# Mutating a nanobody against a DUF5318 domain-containing protein from Acidithrix

Target sequence: MERQSKIDISGVNERTVDFVLARRALLRAFGRGEVLKTEICDAQPELMRAALNLGKPKSSICPICRDTKLVSVYFAFGPKLPAHGRCLNSESEIDSILSRHIDAKVYEVEVCLNCKWNHLDRLLAPFVFGEESA

Starting nanobody, numbered sequentially along the chain: QVQLVESGGGLVQPGGSLRLSCAASRSLLRLFYAGWYRQAPGKERESVASHYVDGSTNYADSVKGRFTISRDNAKNTVYLQMNSLKPEDTAVYYCTTRKLFARELSWGQGTQVTVSS

Predicted starting complex, target first:
């Protein structure tokens, strides 16, 4: 069963920021011995529990252990959300947050269940220029 | 564990400027956000400025337009530029950071800013 996360904001332009360059730079620094494995395979227990229970399979493989497919976990931040973020458990929750024209942001985090590698993949946020006319 | 060291505080006259620095012991790329809080005598600690991993910022209404937060990832340093300082800005200023999914903030030891004529 393939359950790829697909985020679509009906009626609202989506803004996406990816972290590909930062991820690449970190992995290059790791390969040069400038960063320790313990510094990048450092997913906290709560993140690991979220990844285990709510993680959505990715097709990509962990760049550190090179043996385990990664999972995605989603966190929302915003004015009426917990300061440490709220872990989202379904695609409908993600869509709901992004469609509600609030100053909320959803972060996609990749996690390796084997070695605890973790990194931000994307920021998903709606563009909200003026309200739509009634 | 991220260690944070603030610097740049001091005594300044009203209308003056100061630049606070916060050196982090680890790459800022591993931190979800970094920010500044302040605490005046007899008051609760309050958020002043925040800089998120995506480059977005947020400011307290009382400092908006006068204070600017920035970060230099190559130096692992967060800055707070404080212009048009007022006596009401007198406080101990703390640098803070948070990893994604961390429940608690990491705090520096603080730097004193005193604005008086």
């Amino acid at each position: 069963m393939e359950r790829q996360s697909k985020i679509d904001i009906s009626g609202v332009n989506e803004r996406t920021v990816d972290f590909v360059l930062a991820r690449r730079a970190l992995l290059r620094a790791f390969g040069r011995g400038e960063v320790l494995k313990t510094e990048i395979c450092d997913a906290q227990p709560e993140l690991m529990r979220a990844a285990l229970n709510l993680g959505k399979p990715k097709s990509s493989i962990c760049p550190i252990c090179r043996d385990t497919k990664l999972v995605s976990v989603y966190f929302a931040f915003g004015p009426k959300l917990p300061a440490h973020g709220r872990c989202l458990n379904s695609e409908s929750e993600i869509d709901s947050i992004l469609s509600r024209h609030i100053d909320a942001k959803v972060y996609e985090v990749e996690v390796c269940l084997n070695c605890k590698w973790n990194h931000l993949d994307r920021l998903l946020a709606p563009f909200v220029f003026g309200e739509e006319s009634a | 564990q991220v260690q944070l060291v603030e610097s740049g505080g001091g005594l300044v006259q009203p209308g003056g400027s100061l630049r606070l620095s916060c050196a982090a012991s680890r790459s800022l790329l591993r931190l979800f956000y970094a920010g500044w809080y302040r605490q005046a005598p007899g008051k609760e600690r309050e958020s002043v400025a925040s800089h998120y991993v995506d480059g977005s910022t947020n400011y307290a209404d009382s400092v908006k337009g006068r204070f600017t937060i920035s970060r230099d990832n190559a130096k692992n340093t967060v800055y707070l530029q404080m212009n048009s300082l007022k006596p009401e800005d007198t406080a101990v200023y703390y640098c803070t950071t948070r990893k994604l999914f961390a429940r608690e903030l990491s705090w520096g030891q603080g730097t004193q800013v005193t604005v008086s004529s």

All structures here are computed, and each change in binding is a model's prediction about the interface rather than a measurement.

## Round 1: Ala102→Met

Ala102→Met, in CDR3, leaves predicted affinity about where it was. The alanine only grazes the target's Gln44 and His84, while the longer methionine rests against Gln44. Elsewhere, binder Arg26 gains a salt bridge to target Glu39, and binder Arg103 gains contact with His84 but loses its bridge to Glu46. These changes may simply cancel, and the parent sequence keeps alanine.

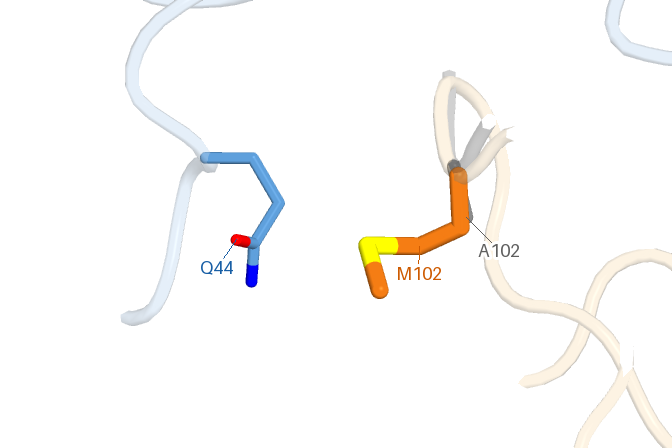
Ala102→Met beside target Gln44, with the old side chain in gray, the new one in orange and target residues in blue. The close-ups each come from a single predicted structure, whose polar contacts are dashed; only those that persist from model to model count as bonds in the text.

## Round 2: Arg98→Tyr

With Arg98→Tyr in CDR3, predicted affinity falls sharply. The arginine lies against Ala83 in a target loop, but the tyrosine variant cannot be placed reliably, so it has no contacts to compare. A rigid ring may fit poorly where a flexible, charged chain sat, though that is a guess. Arg98 stays.

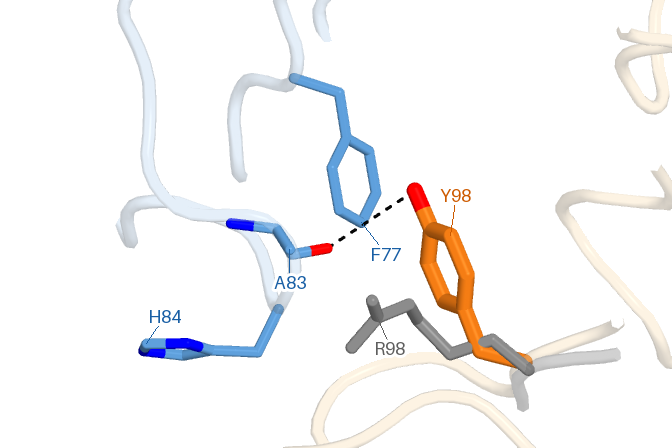
Arg98→Tyr with target Phe77, Ala83 and His84.

## Round 3: Arg30→Lys

Predicted affinity rises with Arg30→Lys in CDR1. The arginine already touches the target's helical residues Leu26 and Ile40, forms a salt bridge with Asp42 and hydrogen-bonds to the Asn118 backbone. Lysine keeps all of this and adds hydrogen bonds to the Ile40 backbone and the Asn118 side chain. Its compact ammonium group probably fits among these oxygens better than the broad, flat guanidinium does. Binder Arg26 also comes into contact with target Glu39. Lys30 enters the parent sequence.

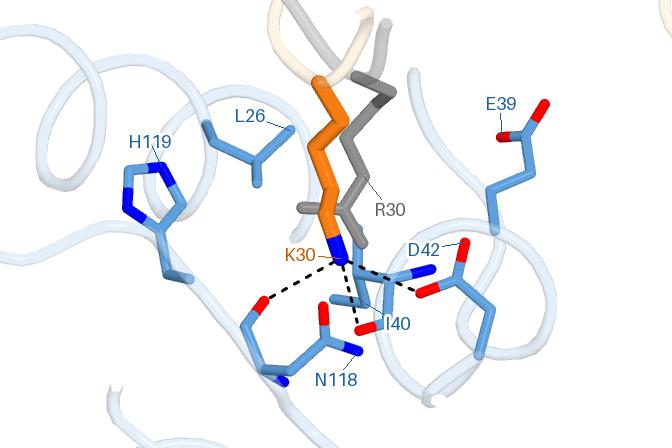
Arg30→Lys among target Leu26, Ile40, Asp42 and Asn118.

## Round 4: Leu100→Phe

Leu100→Phe, in CDR3, makes predicted affinity fall. The leucine sits on target Val109 and Leu120, part of a hydrophobic surface formed by strands, and the ring extends that contact to Phe75 and Tyr107. But the nanobody shifts on the target. Despite new contacts from binder Arg26 and Phe101, binder Leu29 leaves target Leu26, and Arg98 loses both its packing and its backbone hydrogen bond with Ala83. The larger side chain seems to be accommodated at the expense of the overall fit, and this variant is dropped.

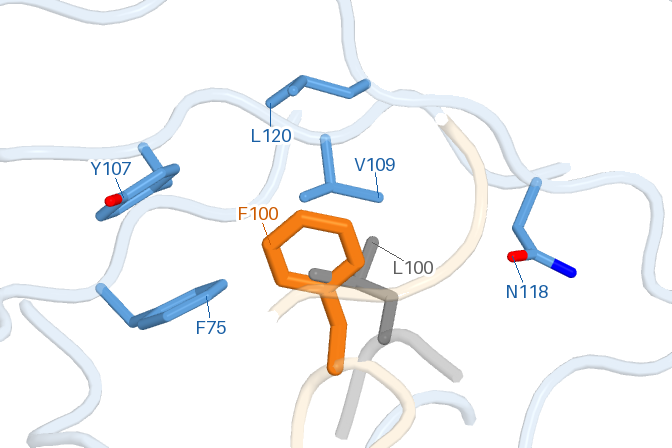
Leu100→Phe with target Phe75, Tyr107, Val109 and Leu120.

## Round 5: Leu100→Phe and Phe101→Leu

When Leu100→Phe is paired with Phe101→Leu, predicted affinity rises. Phe100 now spreads over the target's Phe75, Phe77, Tyr107, Val109 and Leu120. Leu101 keeps the old ring's contacts with Leu47 and Phe75 but gives up Val109. Binder Arg98 again lets go of Ala83, so that contact appears dispensable.

This variant differs from the previous one only at 101, which suggests that adjacent phenylalanines crowd each other and that a smaller neighbour lets Phe100 settle. We do not see what Leu101 would do alone. Both mutations are carried forward.

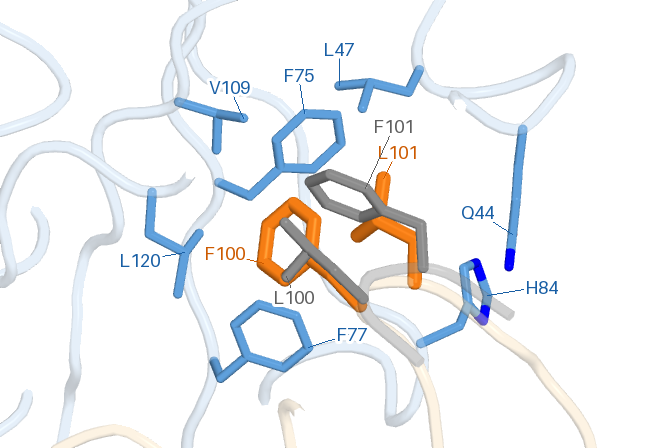
Leu100→Phe and Phe101→Leu against target Leu47, Phe75, Phe77, Val109 and Leu120.

## Round 6: Leu29→Thr and Leu101→Lys

Combining Leu29→Thr in CDR1 with Leu101→Lys produces no clear change in predicted affinity. Position 29 trades target Ala25 and Leu26 for Ala22. Lys101 still lies along Leu47 and Phe75, adds Glu46 and Cys87, and hydrogen-bonds to the backbone of His84 and Gly85. Other contacts come and go, including the loss of Phe100's contact with target Phe77. Lysine's hydrocarbon stem can plausibly stand in for leucine, but either mutation could be masking the other. Neither is kept.

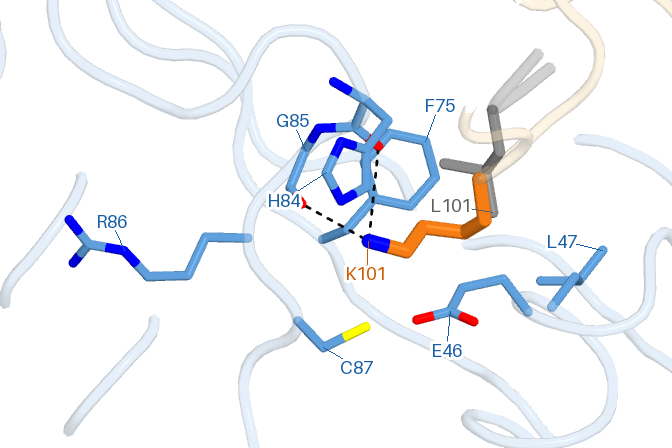
Leu101→Lys with target Glu46, Leu47, Phe75, His84, Gly85 and Cys87.

## Round 7: Val53→Asn

In CDR2, Val53→Asn brings a fall in predicted affinity. The valine nestles against the target's Phe19, Tyr107 and Leu120, whereas asparagine just brushes Phe19 and Leu120. An amide is costly to strip of water, and here it finds no hydrogen bond to the target in return, which probably explains the loss. The parent sequence retains valine.

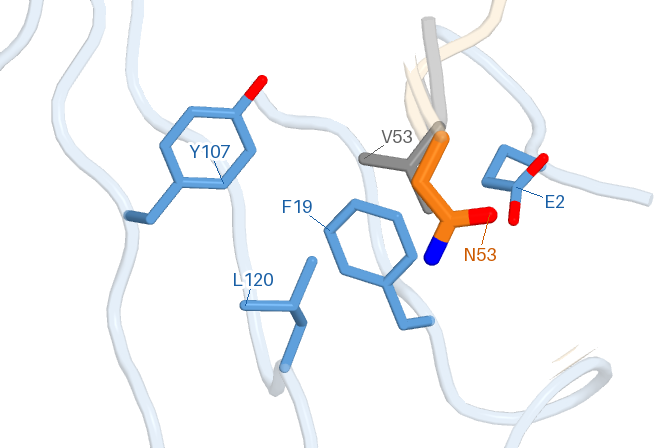
Val53→Asn near target Phe19, Tyr107 and Leu120.

## Round 8: Lys30→Asn

Predicted affinity falls with Lys30→Asn. The asparagine still touches target Leu26, but the salt bridge to Asp42 and the hydrogen bonds to Ile40 and Asn118 are gone. A new hydrogen bond from binder Lys99 to the backbone of target Glu39 does not make up the difference. Asparagine is polar but short and neutral, and this site appears to need both reach and positive charge. Lys30 remains.

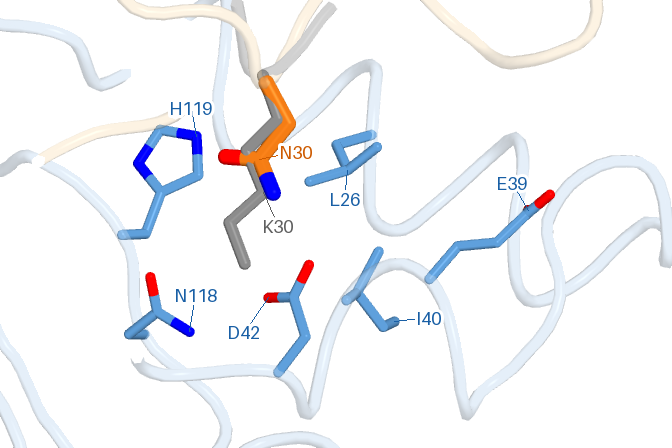
Lys30→Asn with target Leu26, Ile40, Asp42 and Asn118.

## Round 9: Phe32→Tyr

Adding a hydroxyl in CDR1, through Phe32→Tyr, makes predicted affinity fall. Both rings lie against the target's Phe77 and Tyr107, and the only contact lost is between binder Leu29 and target Ala25. The contacts do not really explain the result. The hydroxyl may lengthen the side chain more than the site allows. Phenylalanine is retained.

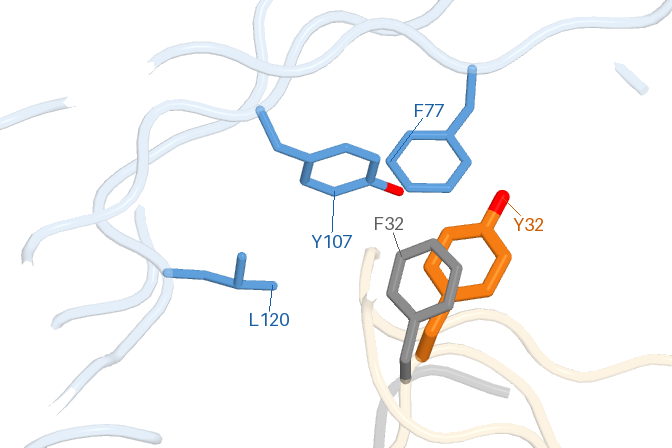
Phe32→Tyr beside target Phe77, Tyr107 and Leu120.

## Round 10: Lys30→Tyr

Lys30→Tyr causes a large fall in predicted affinity. The ring leans on target Leu26 and Glu39 but reproduces none of lysine's polar interactions with Ile40, Asp42 and Asn118. Binder Leu29 also loses target Ala25, and Val53 loses Tyr107. Like asparagine, tyrosine lacks the charge, and its bulk may additionally disturb the seating of CDR1 and CDR2. The parent sequence is unchanged.

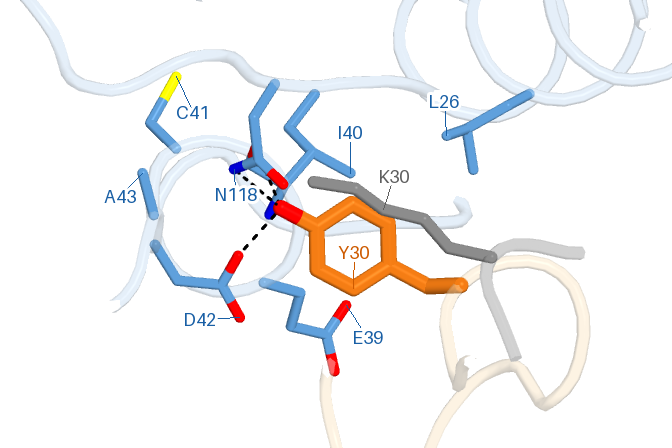
Lys30→Tyr with target Leu26, Glu39, Ile40, Asp42 and Asn118.

## Round 11: Phe32→His

Predicted affinity holds roughly steady with Phe32→His. The smaller ring keeps target Phe77 and loses Tyr107. Around it, binder Leu29 moves from Ala25 and Leu26 to Phe19, and Lys30 loses Leu26, while Arg26 gains a salt bridge to Asp42 and Lys99 reaches Gln44. Since histidine is polar and tolerated, tyrosine's problem may be size more than polarity, although these rearrangements blur the comparison. Phe32 stays.

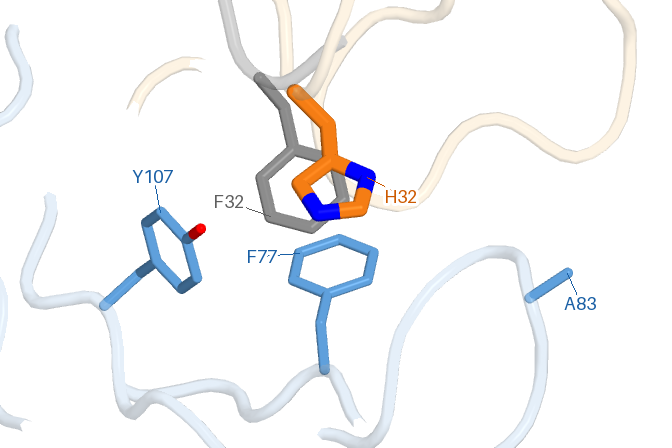
Phe32→His, with the old binder laid onto the new pose, near target Phe77, Ala83 and Tyr107.

## Round 12: Arg103→Lys

Arg103→Lys, in CDR3, makes little difference to predicted affinity. The arginine forms a salt bridge with target Glu46 and both touches and hydrogen-bonds to His84, while lysine makes only glancing contact with Glu46. That these interactions can go at so little cost suggests they add little, perhaps because water competes well for them. The parent sequence keeps arginine.

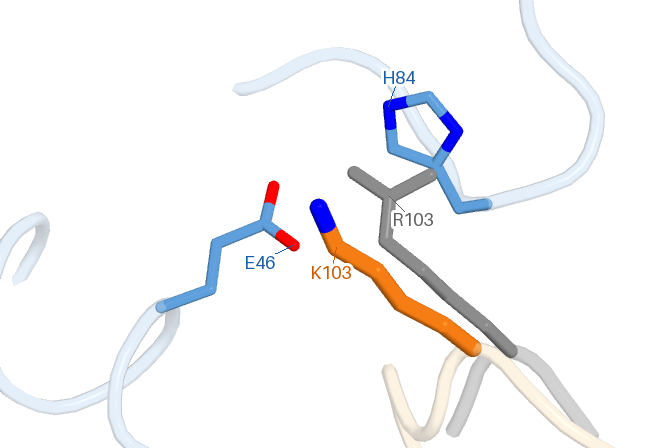
Arg103→Lys beside target Glu46 and His84.

## Round 13: Thr57→Leu

Thr57→Leu in CDR2 leaves predicted affinity essentially unchanged. Neither side chain makes lasting contact with the target, so the added hydrophobic surface has nothing there to bury itself against. The mutation is not adopted.

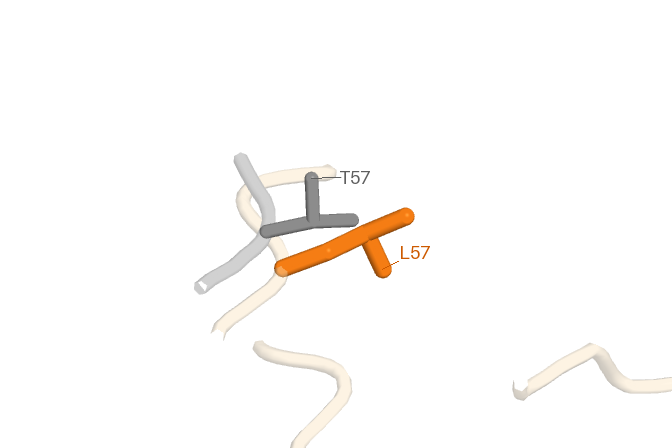
Thr57→Leu, with no target residue close enough to be drawn.

## Round 14: Ser27→Tyr and Leu101→Val

With Ser27→Tyr in CDR1 and Leu101→Val in CDR3, predicted affinity stays about level. The serine hardly reaches target Val35 and Glu39, whereas tyrosine rests on Glu39. Val101 keeps Leu47 and Phe75 and adds Glu46. Beside it, Phe100 gains target Leu47 and Ala102 gains Gln44, as though the shorter side chain lets CDR3 draw closer. The added contacts bring no net benefit, and the two mutations cannot be judged separately. Both are set aside.

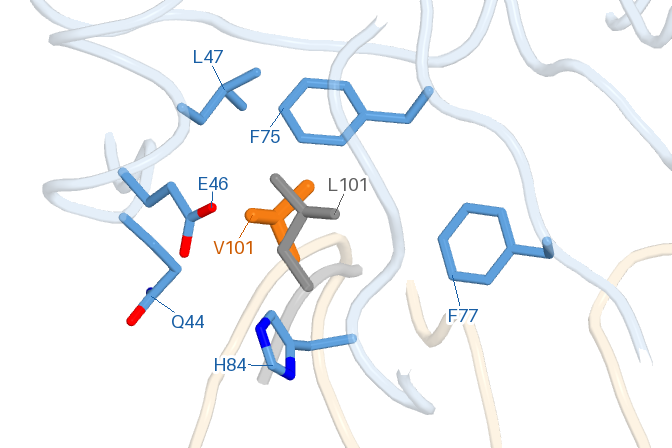
Leu101→Val with target Gln44, Glu46, Leu47 and Phe75.

## Round 15: Asp54→Met and Ser56→Tyr

Predicted affinity falls steeply when CDR2 takes Asp54→Met and Ser56→Tyr together. In the parent sequence, both residues engage Lys105 on a target strand, Asp54 by a salt bridge and Ser56 by a hydrogen bond. Met54 keeps the aspartate's contact with Leu123 and adds Val17 and Phe19, while Tyr56 merely lies against Lys105. Leaving that charge without its polar partners is the likely cost, though we cannot divide it between the mutations. Asp54 and Ser56 remain.

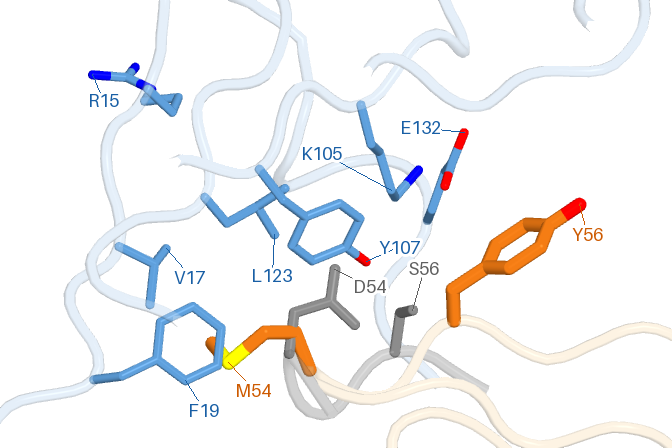
Asp54→Met and Ser56→Tyr around target Val17, Phe19, Lys105 and Leu123.

## Round 16: Lys30→Gly and Val53→Ile

The pair Lys30→Gly and Val53→Ile sends predicted affinity far down. Glycine has no stable contact with the target, so the whole network around Asp42 and Asn118 disappears. Ile53, though larger than valine, keeps only Leu120 and loses Phe19 and Tyr107, and binder Phe32 comes off Phe77. The earlier rounds make the missing lysine a strong suspect, but isoleucine is not tested alone and may contribute. Neither mutation is retained.

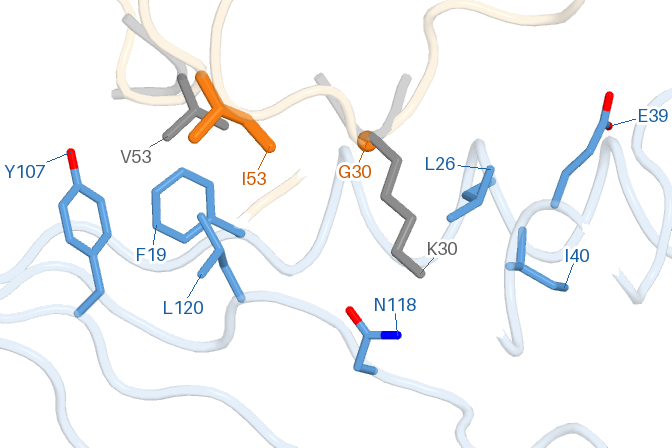
Lys30→Gly and Val53→Ile with target Phe19, Leu26, Ile40, Tyr107, Asn118 and Leu120.

## Round 17: Leu101→Thr

With Leu101→Thr, predicted affinity rises substantially. Threonine touches the same target residues as leucine, Leu47 and Phe75, and the gains come from its neighbours: Phe100 reaches Leu47, and Lys99 and Ala102 both meet Gln44. Binder Leu29 loses target Ala25.

A small residue may let CDR3 sit closer, but size cannot be the whole story, since valine drew similar contacts without a gain. Threonine's hydroxyl may suit a spot bordered by polar residues, or Tyr27 may have hidden a benefit of valine. No hydrogen bond from Thr101 to the target appears, so the contacts leave the size of the rise unexplained. Thr101 joins the parent sequence.

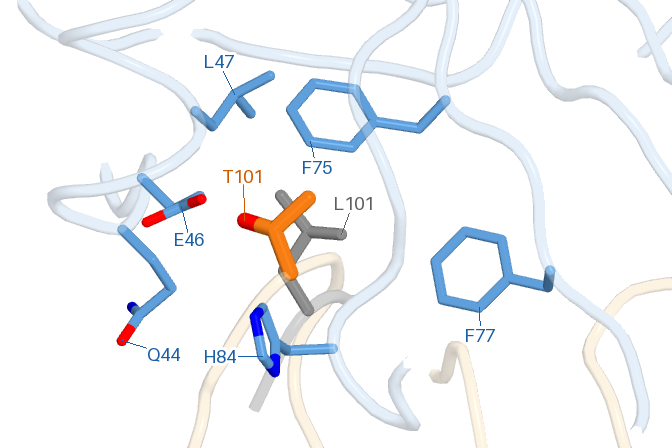
Leu101→Thr with target Gln44, Glu46, Leu47 and Phe75.

## Round 18: Thr101→Met

Thr101→Met results in a fall in predicted affinity. Methionine retains target Leu47 and Phe75 and stretches to Ala50 and Cys87. Farther off, binder Lys30, Phe32 and Tyr52 gain contacts, but Leu29 loses Leu26, Val53 loses Phe19, and Lys30 no longer nestles against Asn118. The longer side chain may nudge the other loops out of their preferred fit, so covering more target surface here does not pay. Threonine stays.

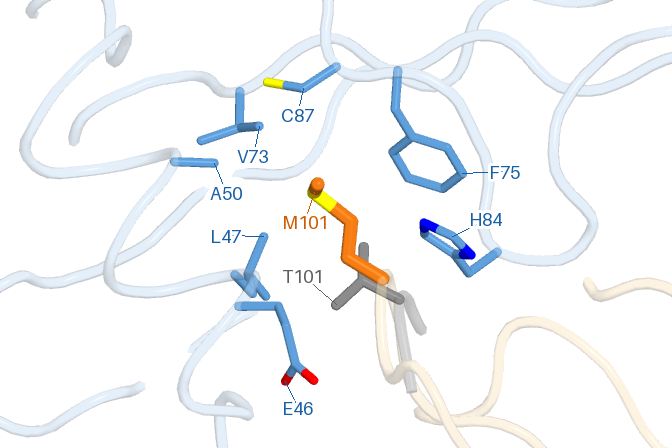
Thr101→Met with target Leu47, Ala50, Phe75 and Cys87.

## The resulting design

The best design is the one from round 17, carrying Arg30→Lys, Leu100→Phe and Phe101→Thr. Its predicted affinity is far above that of the starting nanobody, and its interface is modelled with confidence.

Final sequence: QVQLVESGGGLVQPGGSLRLSCAASRSLLKLFYAGWYRQAPGKERESVASHYVDGSTNYADSVKGRFTISRDNAKNTVYLQMNSLKPEDTAVYYCTTRKFTARELSWGQGTQVTVSS

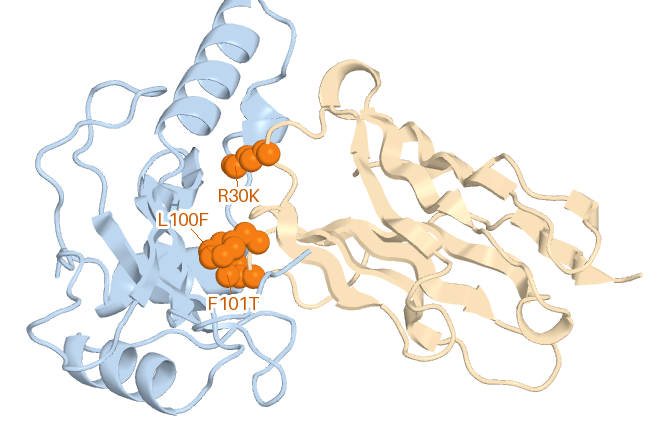
The whole final complex, with the target in pale blue, the binder in pale orange and the side chains that differ from the start as orange spheres.

## What the predictions favor against this target

The predictions favor a hydrophobic centre with matched charges around it. Binder Phe100 covers the target's Leu47, Phe75, Phe77, Tyr107, Val109 and Leu120, but the ring is part of an improvement only when position 101 is smaller than phenylalanine. Threonine does best there. Val53 supplies a compact nonpolar contact with Phe19, Tyr107 and Leu120, and position 32 suits a ring no larger than phenylalanine against Phe77.

Among the polar contacts, the clearest preference is for lysine at binder position 30, which reaches target Asp42, Asn118 and the Ile40 backbone. Asp54 and Ser56 are best kept as partners for target Lys105. Binder positions 57, 102 and 103 are indifferent to the substitutions tried.

The changes to avoid are a neutral residue at 30, asparagine at 53, tyrosine at 32 or 98, phenylalanines at both 100 and 101, and the joint replacement of Asp54 and Ser56 with larger, greasier residues. Extra contacts at a mutated position often bring no gain in predicted affinity, so each mutation should also be judged by what it does to the rest of the interface.